Editing a minibinder against a Shimia DUF1801 protein

The starting design was a minibinder of 64 residues, modelled with its three helices gathered around a tryptophan on a loop of the target. That target was a DUF1801 domain-containing protein from Shimia, or possibly one domain of it.

Target sequence: MTVSSYIDSLPPAPRAHLNLLQQIIRNAADTSAATPLTENLKWGQPSYAPPKGMGTPIRLSWSEKTPDHVAFLVHCQTSLVEEWRLMFGETYVFDGNRAVHLQVAQPLPKDALHQMAVMALTYHTRKP

Starting binder sequence: GPQNAEAVMENYDPASVALYFRLYREFRRRKGGRPLNEDEDDALYEEFERLDAERLAREARRAA

Backbone model:
Amino acid sequence: MTVSSYIDSLPPAPRAHLNLLQQIIRNAADTSAATPLTENLKWGQPSYAPPKGMGTPIRLSWSEKTPDHVAFLVHCQTSLVEEWRLMFGETYVFDGNRAVHLQVAQPLPKDALHQMAVMALTYHTRKP
Amino acid sequence: GPQNAEAVMENYDPASVALYFRLYREFRRRKGGRPLNEDEDDALYEEFERLDAERLAREARRAA
């Protein structure tokens, strides 16, 4: 299974969200020069990894068991979710140290997600 | 770590789950029992994926 086949297999609403998230991640990589992205499945989920040592991968997922949101995931050992909480407060739903959850029924906050993606993709080279 | 794996392996078959946790325990043992860092988690995943893909390929050949 490929990234595109994973996304294409989803119901229309989460599929549209993941397609937009993928574009946001690719745009963030371009604007931060965190290229090329390695795009493949990890844990059966789309994974977008910047060059080794520049940042940390972003993963995307949706599950029938939690159909109301999609997940934008990072490694739980990073400080990224903590940083996002400090920046955005209660605006978004954060899951532990590993994800922001995005409601399928709501428009994606493109500017905030662009910033979150840049922070992940440049995690090892940026100043915190 | 196992918390993240349990969430992402929700739809994996029991043999894949068993393999992952067997490898996880081995990696933890070799590292003195501390939580795995990002590089160690990546190494564990790569080994799991290789072994699980080999197992699934064998099972697919027997079923054909």
């Amino acid at each position: 299974m490929t990234v595109s086949s994973y996304i294409d297999s989803l119901p229309p609403a989460p599929r549209a969200h993941l397609n937009l998230l993928q574009q946001i991640i690719r745009n963030a990589a371009d604007t931060s020069a965190a290229t090329p992205l390695t795009e493949n499945l990890k844990w059966g989920q789309p994974s977008y990894a910047p060059p080794k040592g520049m940042g940390t991968p972003i993963r995307l997922s949706w599950s029938e068991k939690t159909p109301d949101h999609v997940a934008f995931l990072v490694h739980c050992q990073t400080s990224l979710v903590e940083e996002w909480r400090l920046m955005f407060g209660e605006t978004y739903v954060f899951d532990g140290n590993r994800a922001v959850h995005l409601q399928v029924a709501q428009p994606l906050p493109k500017d905030a997600l662009h910033q979150m993606a840049v922070m992940a993709l440049t995690y090892h080279t940026r100043k915190p | 770590g196992p918390q993240n794996a349990e969430a992402v392996m929700e739809n994996y078959d029991p043999a894949s789950v068993a393999l992952y946790f067997r490898l996880y325990r081995e990696f933890r043992r070799r590292k003195g029992g501390r939580p795995l860092n990002e590089d160690e988690d990546d190494a564990l995943y790569e080994e799991f994926e290789r072994l699980d893909a080999e197992r699934l390929a064998r099972e697919a050949r027997r079923a054909a």

Every structure and effect on binding here was a prediction model's presumably sensible guess, and none was measured.

The binder's Val8, Met9, Tyr12, Tyr20, Tyr45 and Phe48 surrounded target Trp43. From the third helix, Glu38 and Asp41 hydrogen-bonded to target Thr56 and His75, while Asp39 and Asp42 formed salt bridges with target Lys52 and Lys42. Each round edited the parent, meaning the best binder so far.

Round 1 put aspartate in place of Glu10, leucine in place of Tyr12 and asparagine in place of Asp41. The variant was far less likely to bind, by the model, and was dropped. The old residues had met target Lys65, Trp43 and His75, respectively. The variant could not be placed reliably, so shorter reach, a lost ring and a lost charge were only possible causes.

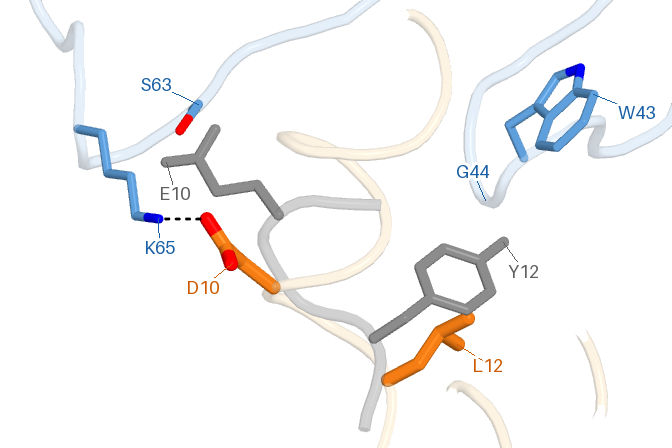
Aspartate in place of Glu10 and leucine in place of Tyr12, with old side chains gray, new ones orange and target residues, including Trp43 and Lys65, blue. Only one of the repeated predictions is pictured each time, with dashes for its possible hydrogen bonds; the discussion ignores those that don't recur across predictions.

Round 2 tried glutamine in place of Glu10, histidine in place of Tyr45 and arginine in place of Glu54. It was about level by the score, and the parent stayed. Gln10 traded the salt bridge with target Lys65 for a hydrogen bond to target Ser63. His45, like tyrosine, lay against target Lys42 and Trp43 and bonded to the latter's backbone. Position 54 had no lasting contact either way.

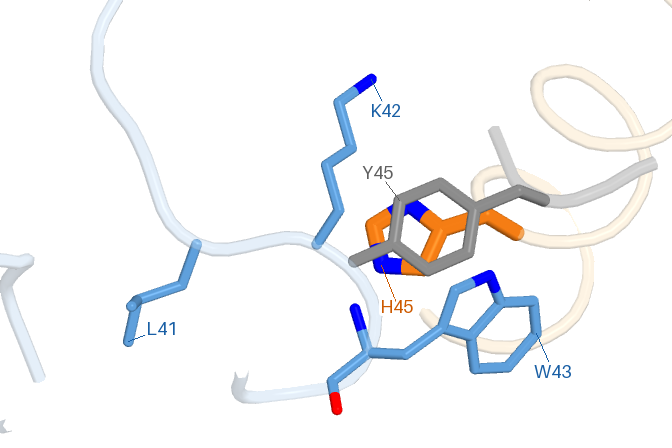
Histidine in place of Tyr45, with target Lys42 and Trp43.

Round 3 introduced phenylalanine in place of Tyr20, histidine in place of Tyr45 and asparagine in place of Asp52. The set was expected to help and became the parent. Phe20, in the second helix, and His45 preserved the contacts with target Trp43, while position 52 stayed off the interface. Elsewhere, binder Gln3, Pro35 and Glu38 gained contacts with target Cys76, Gln77 and Pro57. The binder may have settled more closely, but no single edit could be credited.

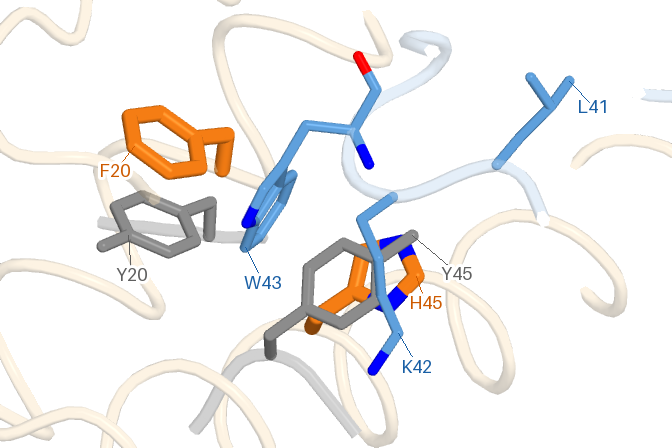
Histidine in place of Tyr45 and phenylalanine in place of Tyr20, with target Lys42 and Trp43.

Round 4 put glutamate in place of Asn4, methionine in place of Glu38 and serine in place of Asp41. This was predicted to destabilize the complex greatly and was discarded. Asn4 had touched target Arg98, and the two acids had bonded to target Thr56 and His75. No dependable arrangement emerged, perhaps because neither greasy methionine nor short serine could stand in for a carboxylate.

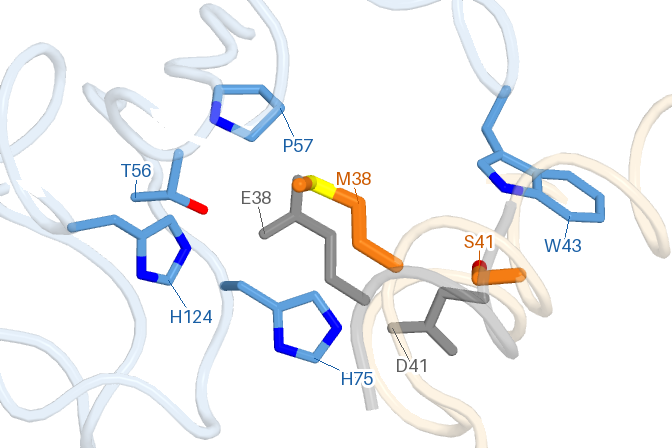
Methionine in place of Glu38 and serine in place of Asp41, with target Thr56, Pro57 and His75.

Round 5 tried tryptophan in place of Phe20, tyrosine in place of Asp39 and methionine in place of Leu44. The result was far superior by the score and became the parent. Tyr39 gave up the salt bridge to lie along target Lys52 and hydrogen-bond to target His124. Trp20 stayed against target Trp43, which Met44 only grazed. The whole binder shifted, losing some contacts while its Gln3 gained bonds to the backbone of target Val74 and Cys76. The benefit may have come partly from this new seating.

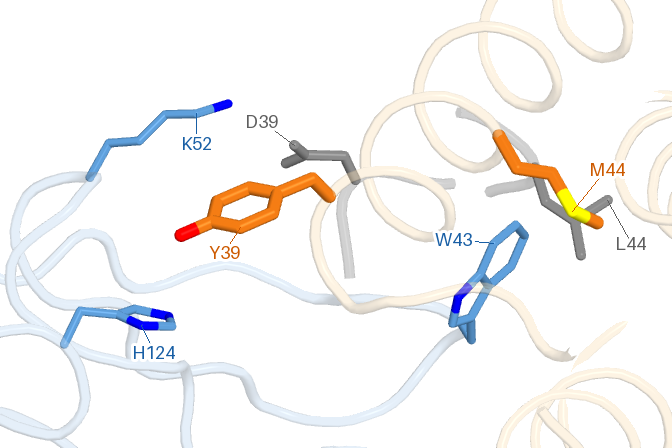
Tyrosine in place of Asp39 and methionine in place of Leu44, with target Trp43, Lys52 and His124.

Round 6 edited the amino-terminal region, with histidine in place of Gln3 and tyrosine in place of both Asn4 and Glu10. These edits were expected to hurt badly and were dropped. The rings stayed near the target but lost the hydrogen bonds to its Val74 and Cys76 backbone, Arg59 and Ser63. Bulk seemed a poor substitute for those polar links.

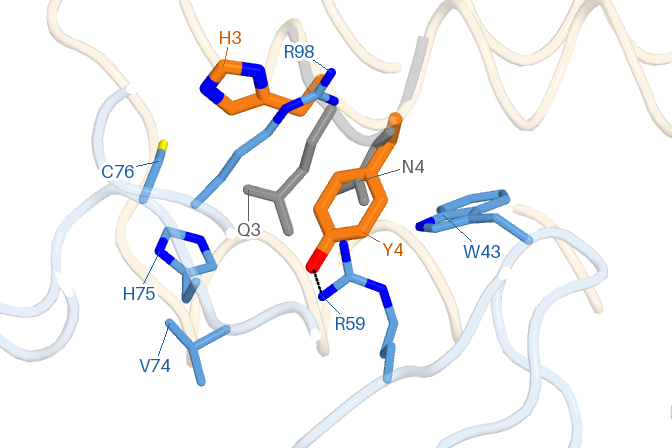
Histidine in place of Gln3 and tyrosine in place of Asn4, with target Arg59, Val74, Cys76 and Arg98.

Round 7 introduced proline in place of Ala18, phenylalanine in place of Trp20 and leucine in place of Met44. This design was far more likely to bind, by the model, and was carried forward. Leu44 again rested against target Trp43, as did Phe20. His45 recovered its bond to that residue's backbone, and the backbone of Gln3 bonded to target Arg98. The two reversions may have fitted the tryptophan more snugly. Pro18, in the second helix, had no lasting target contact, and its share was unknown.

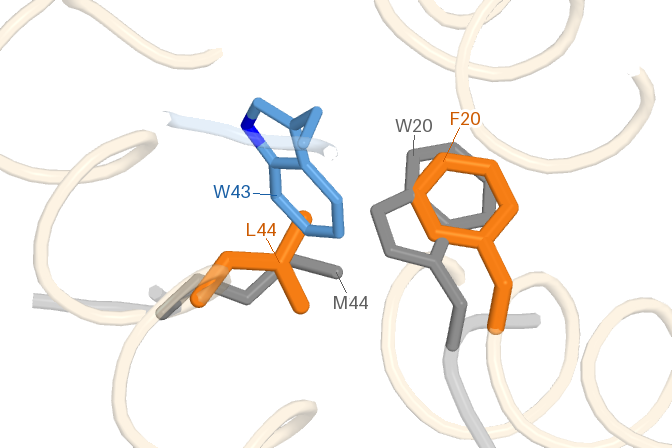
Phenylalanine in place of Trp20 and leucine in place of Met44, with target Trp43.

Round 8 edited the third helix, with glutamine in place of Glu38, histidine in place of Tyr39 and tryptophan in place of Leu44. It was far inferior by the score and was set aside. Glu38 had bonded to target Thr56 and His124, and Tyr39 had touched target Lys52. Losing the acid or crowding target Trp43 could have mattered, but the placement was too uncertain to tell.

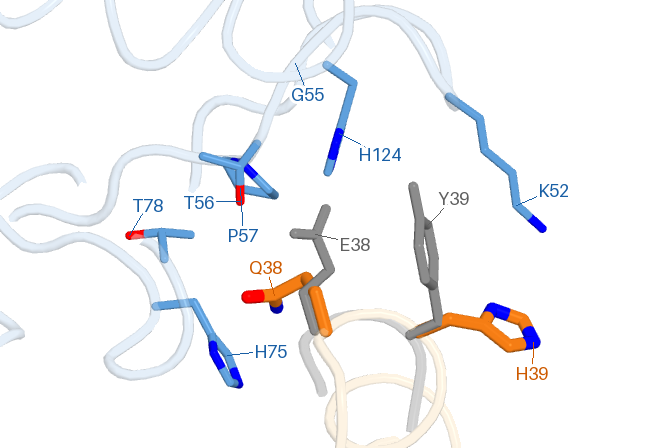
Glutamine in place of Glu38 and histidine in place of Tyr39, overlaid on the parent's pose, with target Lys52, Thr56 and His124.

Round 9 tried phenylalanine in place of Tyr12, aspartate in place of Tyr39 and arginine in place of Ala60. Predicted binding was essentially unchanged, and the parent remained. Phe12, in the loop after the first helix, touched target Trp43 and Gly44. Asp39 restored the salt bridge with target Lys52, and Arg60 found no steady partner. Unless effects cancelled, that lysine accepted either a ring or an acid.

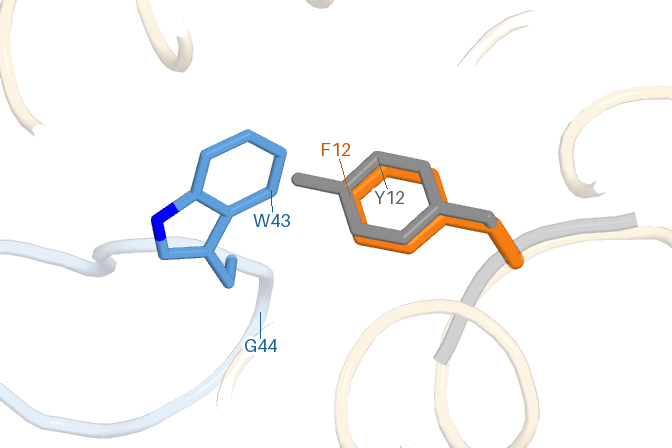
Phenylalanine in place of Tyr12, with target Trp43 and Gly44.

Round 10 put asparagine in place of Val8, isoleucine in place of Glu10 and serine in place of Asp41. The variant was much less likely to bind, by the model, and was discarded. It had no trustworthy placement. Plausibly, a polar amide suited target Trp43 less than valine had, while the bonds to target Ser63 and His75 were put at risk.

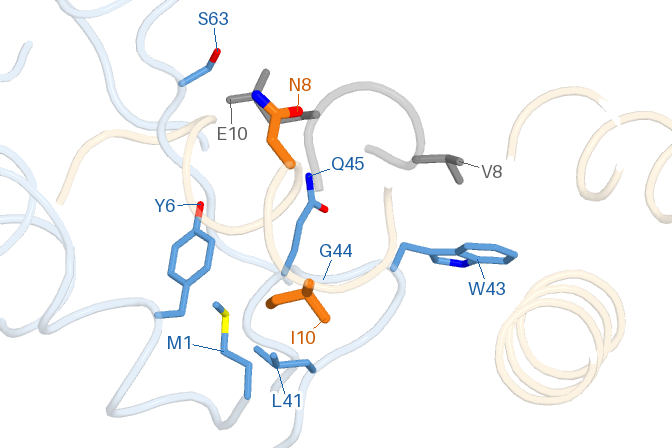
Isoleucine in place of Glu10 and asparagine in place of Val8, overlaid on the parent's pose, with target Trp43, Gln45 and Ser63.

Round 11 combined leucine in place of Asn4, phenylalanine in place of Tyr12 and aspartate in place of Tyr39. It was expected to hurt and was not kept. Leu4 still touched target Trp43 but could not hydrogen-bond to target Arg59, and neighbouring Gln3 lost its bonds to target Cys76 and Arg98. The other two edits had been tolerated in round 9, making leucine the likeliest cause.

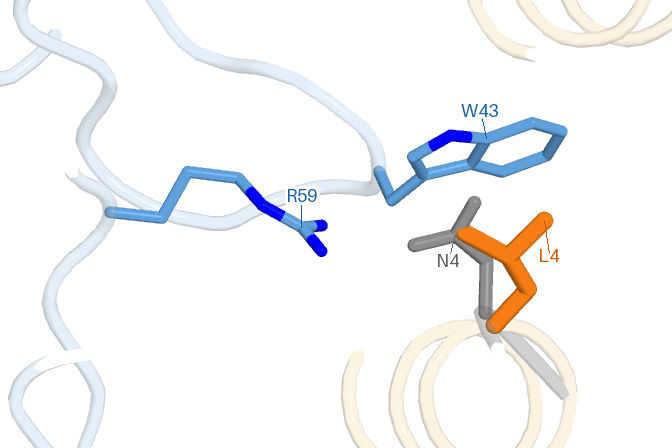
Leucine in place of Asn4, with target Trp43 and Arg59.

Round 12 introduced arginine in place of Gln3, histidine in place of Asn11 and tryptophan in place of His45. This was predicted to destabilize the complex, so the parent stood. Arg3 exchanged glutamine's bonds for a salt bridge with target Asp95, but brought its positive charge near target Arg98. Positions 11 and 45 both lost hydrogen bonds to the backbone of target Trp43, which the new contacts apparently did not repay.

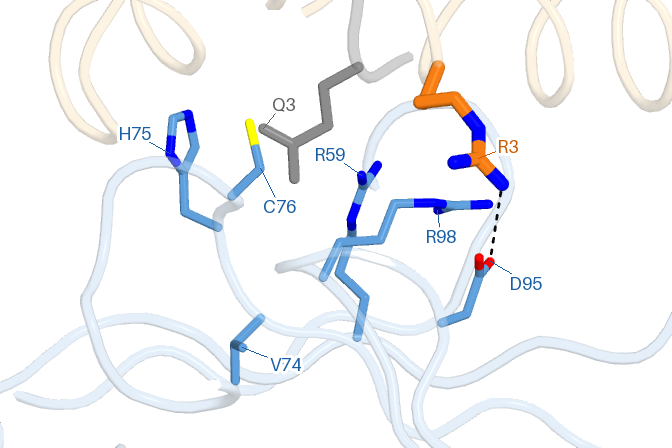
Arginine in place of Gln3, with target Val74, Cys76, Asp95 and Arg98.

Round 13 tried tryptophan in place of Gln3, isoleucine in place of Ala7 and tyrosine in place of Leu36. The design was far inferior by the score and was dropped. Trp3 leaned on target Arg59 without bonding to the target backbone, Ile7 reached target Trp43, and loop position 36 remained marginal. Binder Asn4 and Asp41 lost their bonds to target Arg59 and His75, suggesting that the added bulk disturbed the fit.

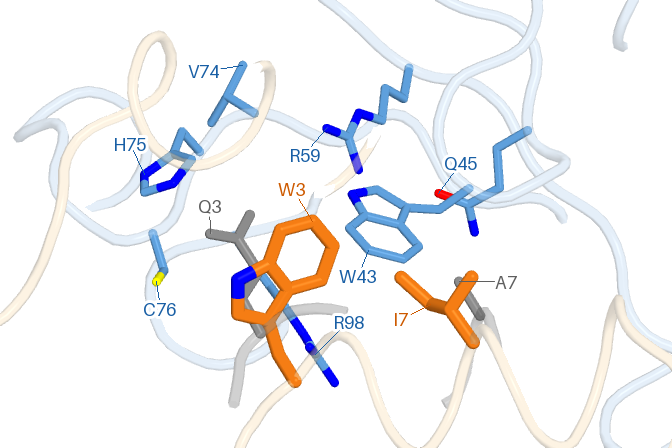
Tryptophan in place of Gln3 and isoleucine in place of Ala7, with target Trp43, Gln45 and Arg59.

Round 14 put lysine in place of both Glu10 and Asn11, and phenylalanine in place of Tyr12. The set was expected to hurt greatly and was rejected. The lysines touched target Ser63 and Gly44, but the hydrogen bonds to target Ser63 and the Trp43 backbone vanished. Phe12 kept its contact and had been tolerated before, so the long, positive side chains seemed more suspect.

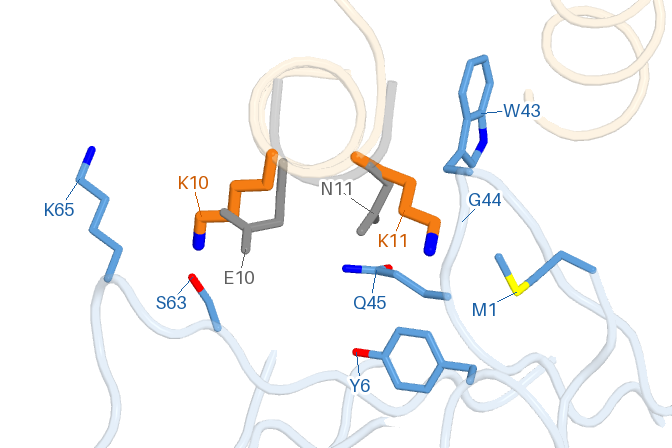
Lysine in place of both Asn11 and Glu10, with target Trp43, Gly44 and Ser63.

Round 15 combined aspartate in place of Asn4, leucine in place of Glu6 and tyrosine in place of Phe48. It was less likely to bind, by the model, and was not kept. Asp4 gained a salt bridge with target Arg59, and Tyr48 stayed against target Trp43. However, Leu6 gave up the salt bridge with target Arg98, and Gln3 lost bonds to target Cys76 and Arg98. These losses may have outweighed the new charge pair.

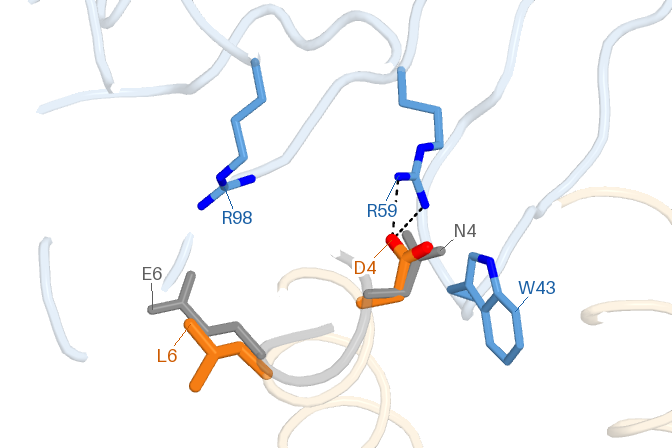
Aspartate in place of Asn4 and leucine in place of Glu6, with target Trp43, Arg59 and Arg98.

Round 16 introduced glutamine in place of Glu10, threonine in place of Asp42 and phenylalanine in place of Leu44. This was predicted to destabilize the complex severely and was discarded. The model found no convincing way to seat it. Since Gln10 had been tolerated in round 2, on an earlier parent, losing the salt bridge to target Lys42 or crowding target Trp43 seemed the likelier cause.

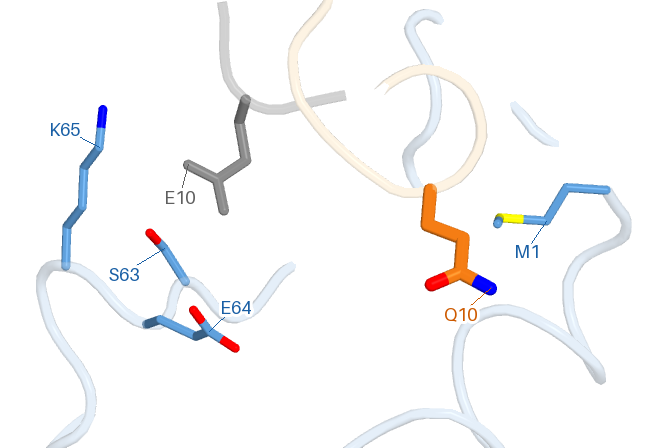
Glutamine in place of Glu10, overlaid on the parent's pose, with target Ser63 and Lys65.

Round 17 tried tyrosine in place of Gln3, aspartate in place of Tyr39 and methionine in place of Leu44. It was far inferior by the score, and the parent stayed. Asp39 paired with target Lys52, and Met44 touched target Trp43. Tyr3 lay against target Arg59, Val74 and His75 without glutamine's hydrogen bonds, while binder Asn4 and Glu6 lost their links to target Arg59 and Arg98. Disruption of this polar network probably contributed.

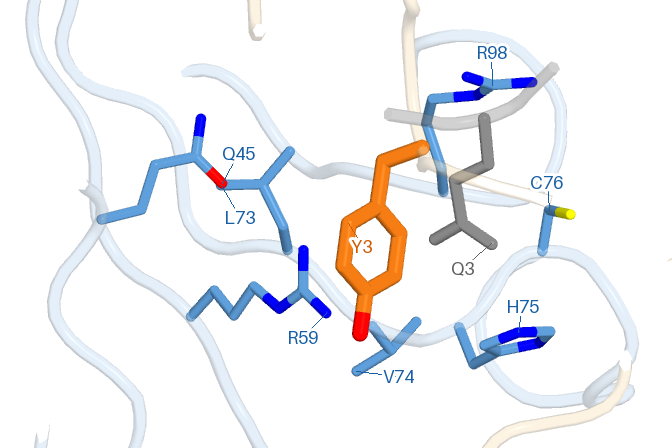
Tyrosine in place of Gln3, with target Arg59, Val74, His75 and Cys76.

The best design overall came from round 7 and was far more likely to bind than the start, by the model, with a confidently predicted interface. It differed from the start by carrying Pro18, Phe20, Tyr39, His45 and Asn52.

Final binder sequence: GPQNAEAVMENYDPASVPLFFRLYREFRRRKGGRPLNEYEDDALHEEFERLNAERLAREARRAA

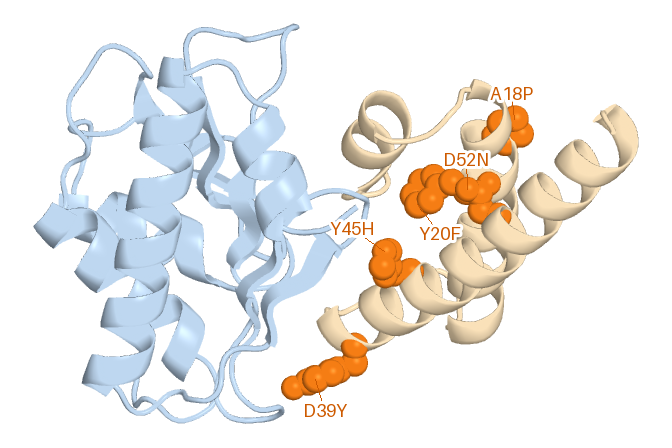
The whole final complex, with the target pale blue, the binder pale orange and side chains that differ from the start as orange spheres.

The predictions favored a binder that enclosed target Trp43 with Val8, Tyr12, Phe20, Leu44 and Phe48, and bonded to its backbone through Asn11 and His45. Modest ring exchanges at positions 12, 20 and 45 appeared acceptable. Designs with an aromatic at 44, tryptophan at 45 or asparagine at 8 fared worse, although each also carried other edits.

Around that pocket, the predictions favored well-placed polar groups: glutamine at binder position 3 for the backbone of target Val74 and Cys76, asparagine at 4 for target Arg59, and a hydrogen-bonding residue at 10 for target Ser63. They favored acids at 6, 38, 41 and 42, facing target Arg98, Thr56, His75 and Lys42, while position 39 took tyrosine or aspartate. The edits to avoid were rings or arginine at 3, lysines at 10 and 11, and hydrophobic replacements that removed these polar links.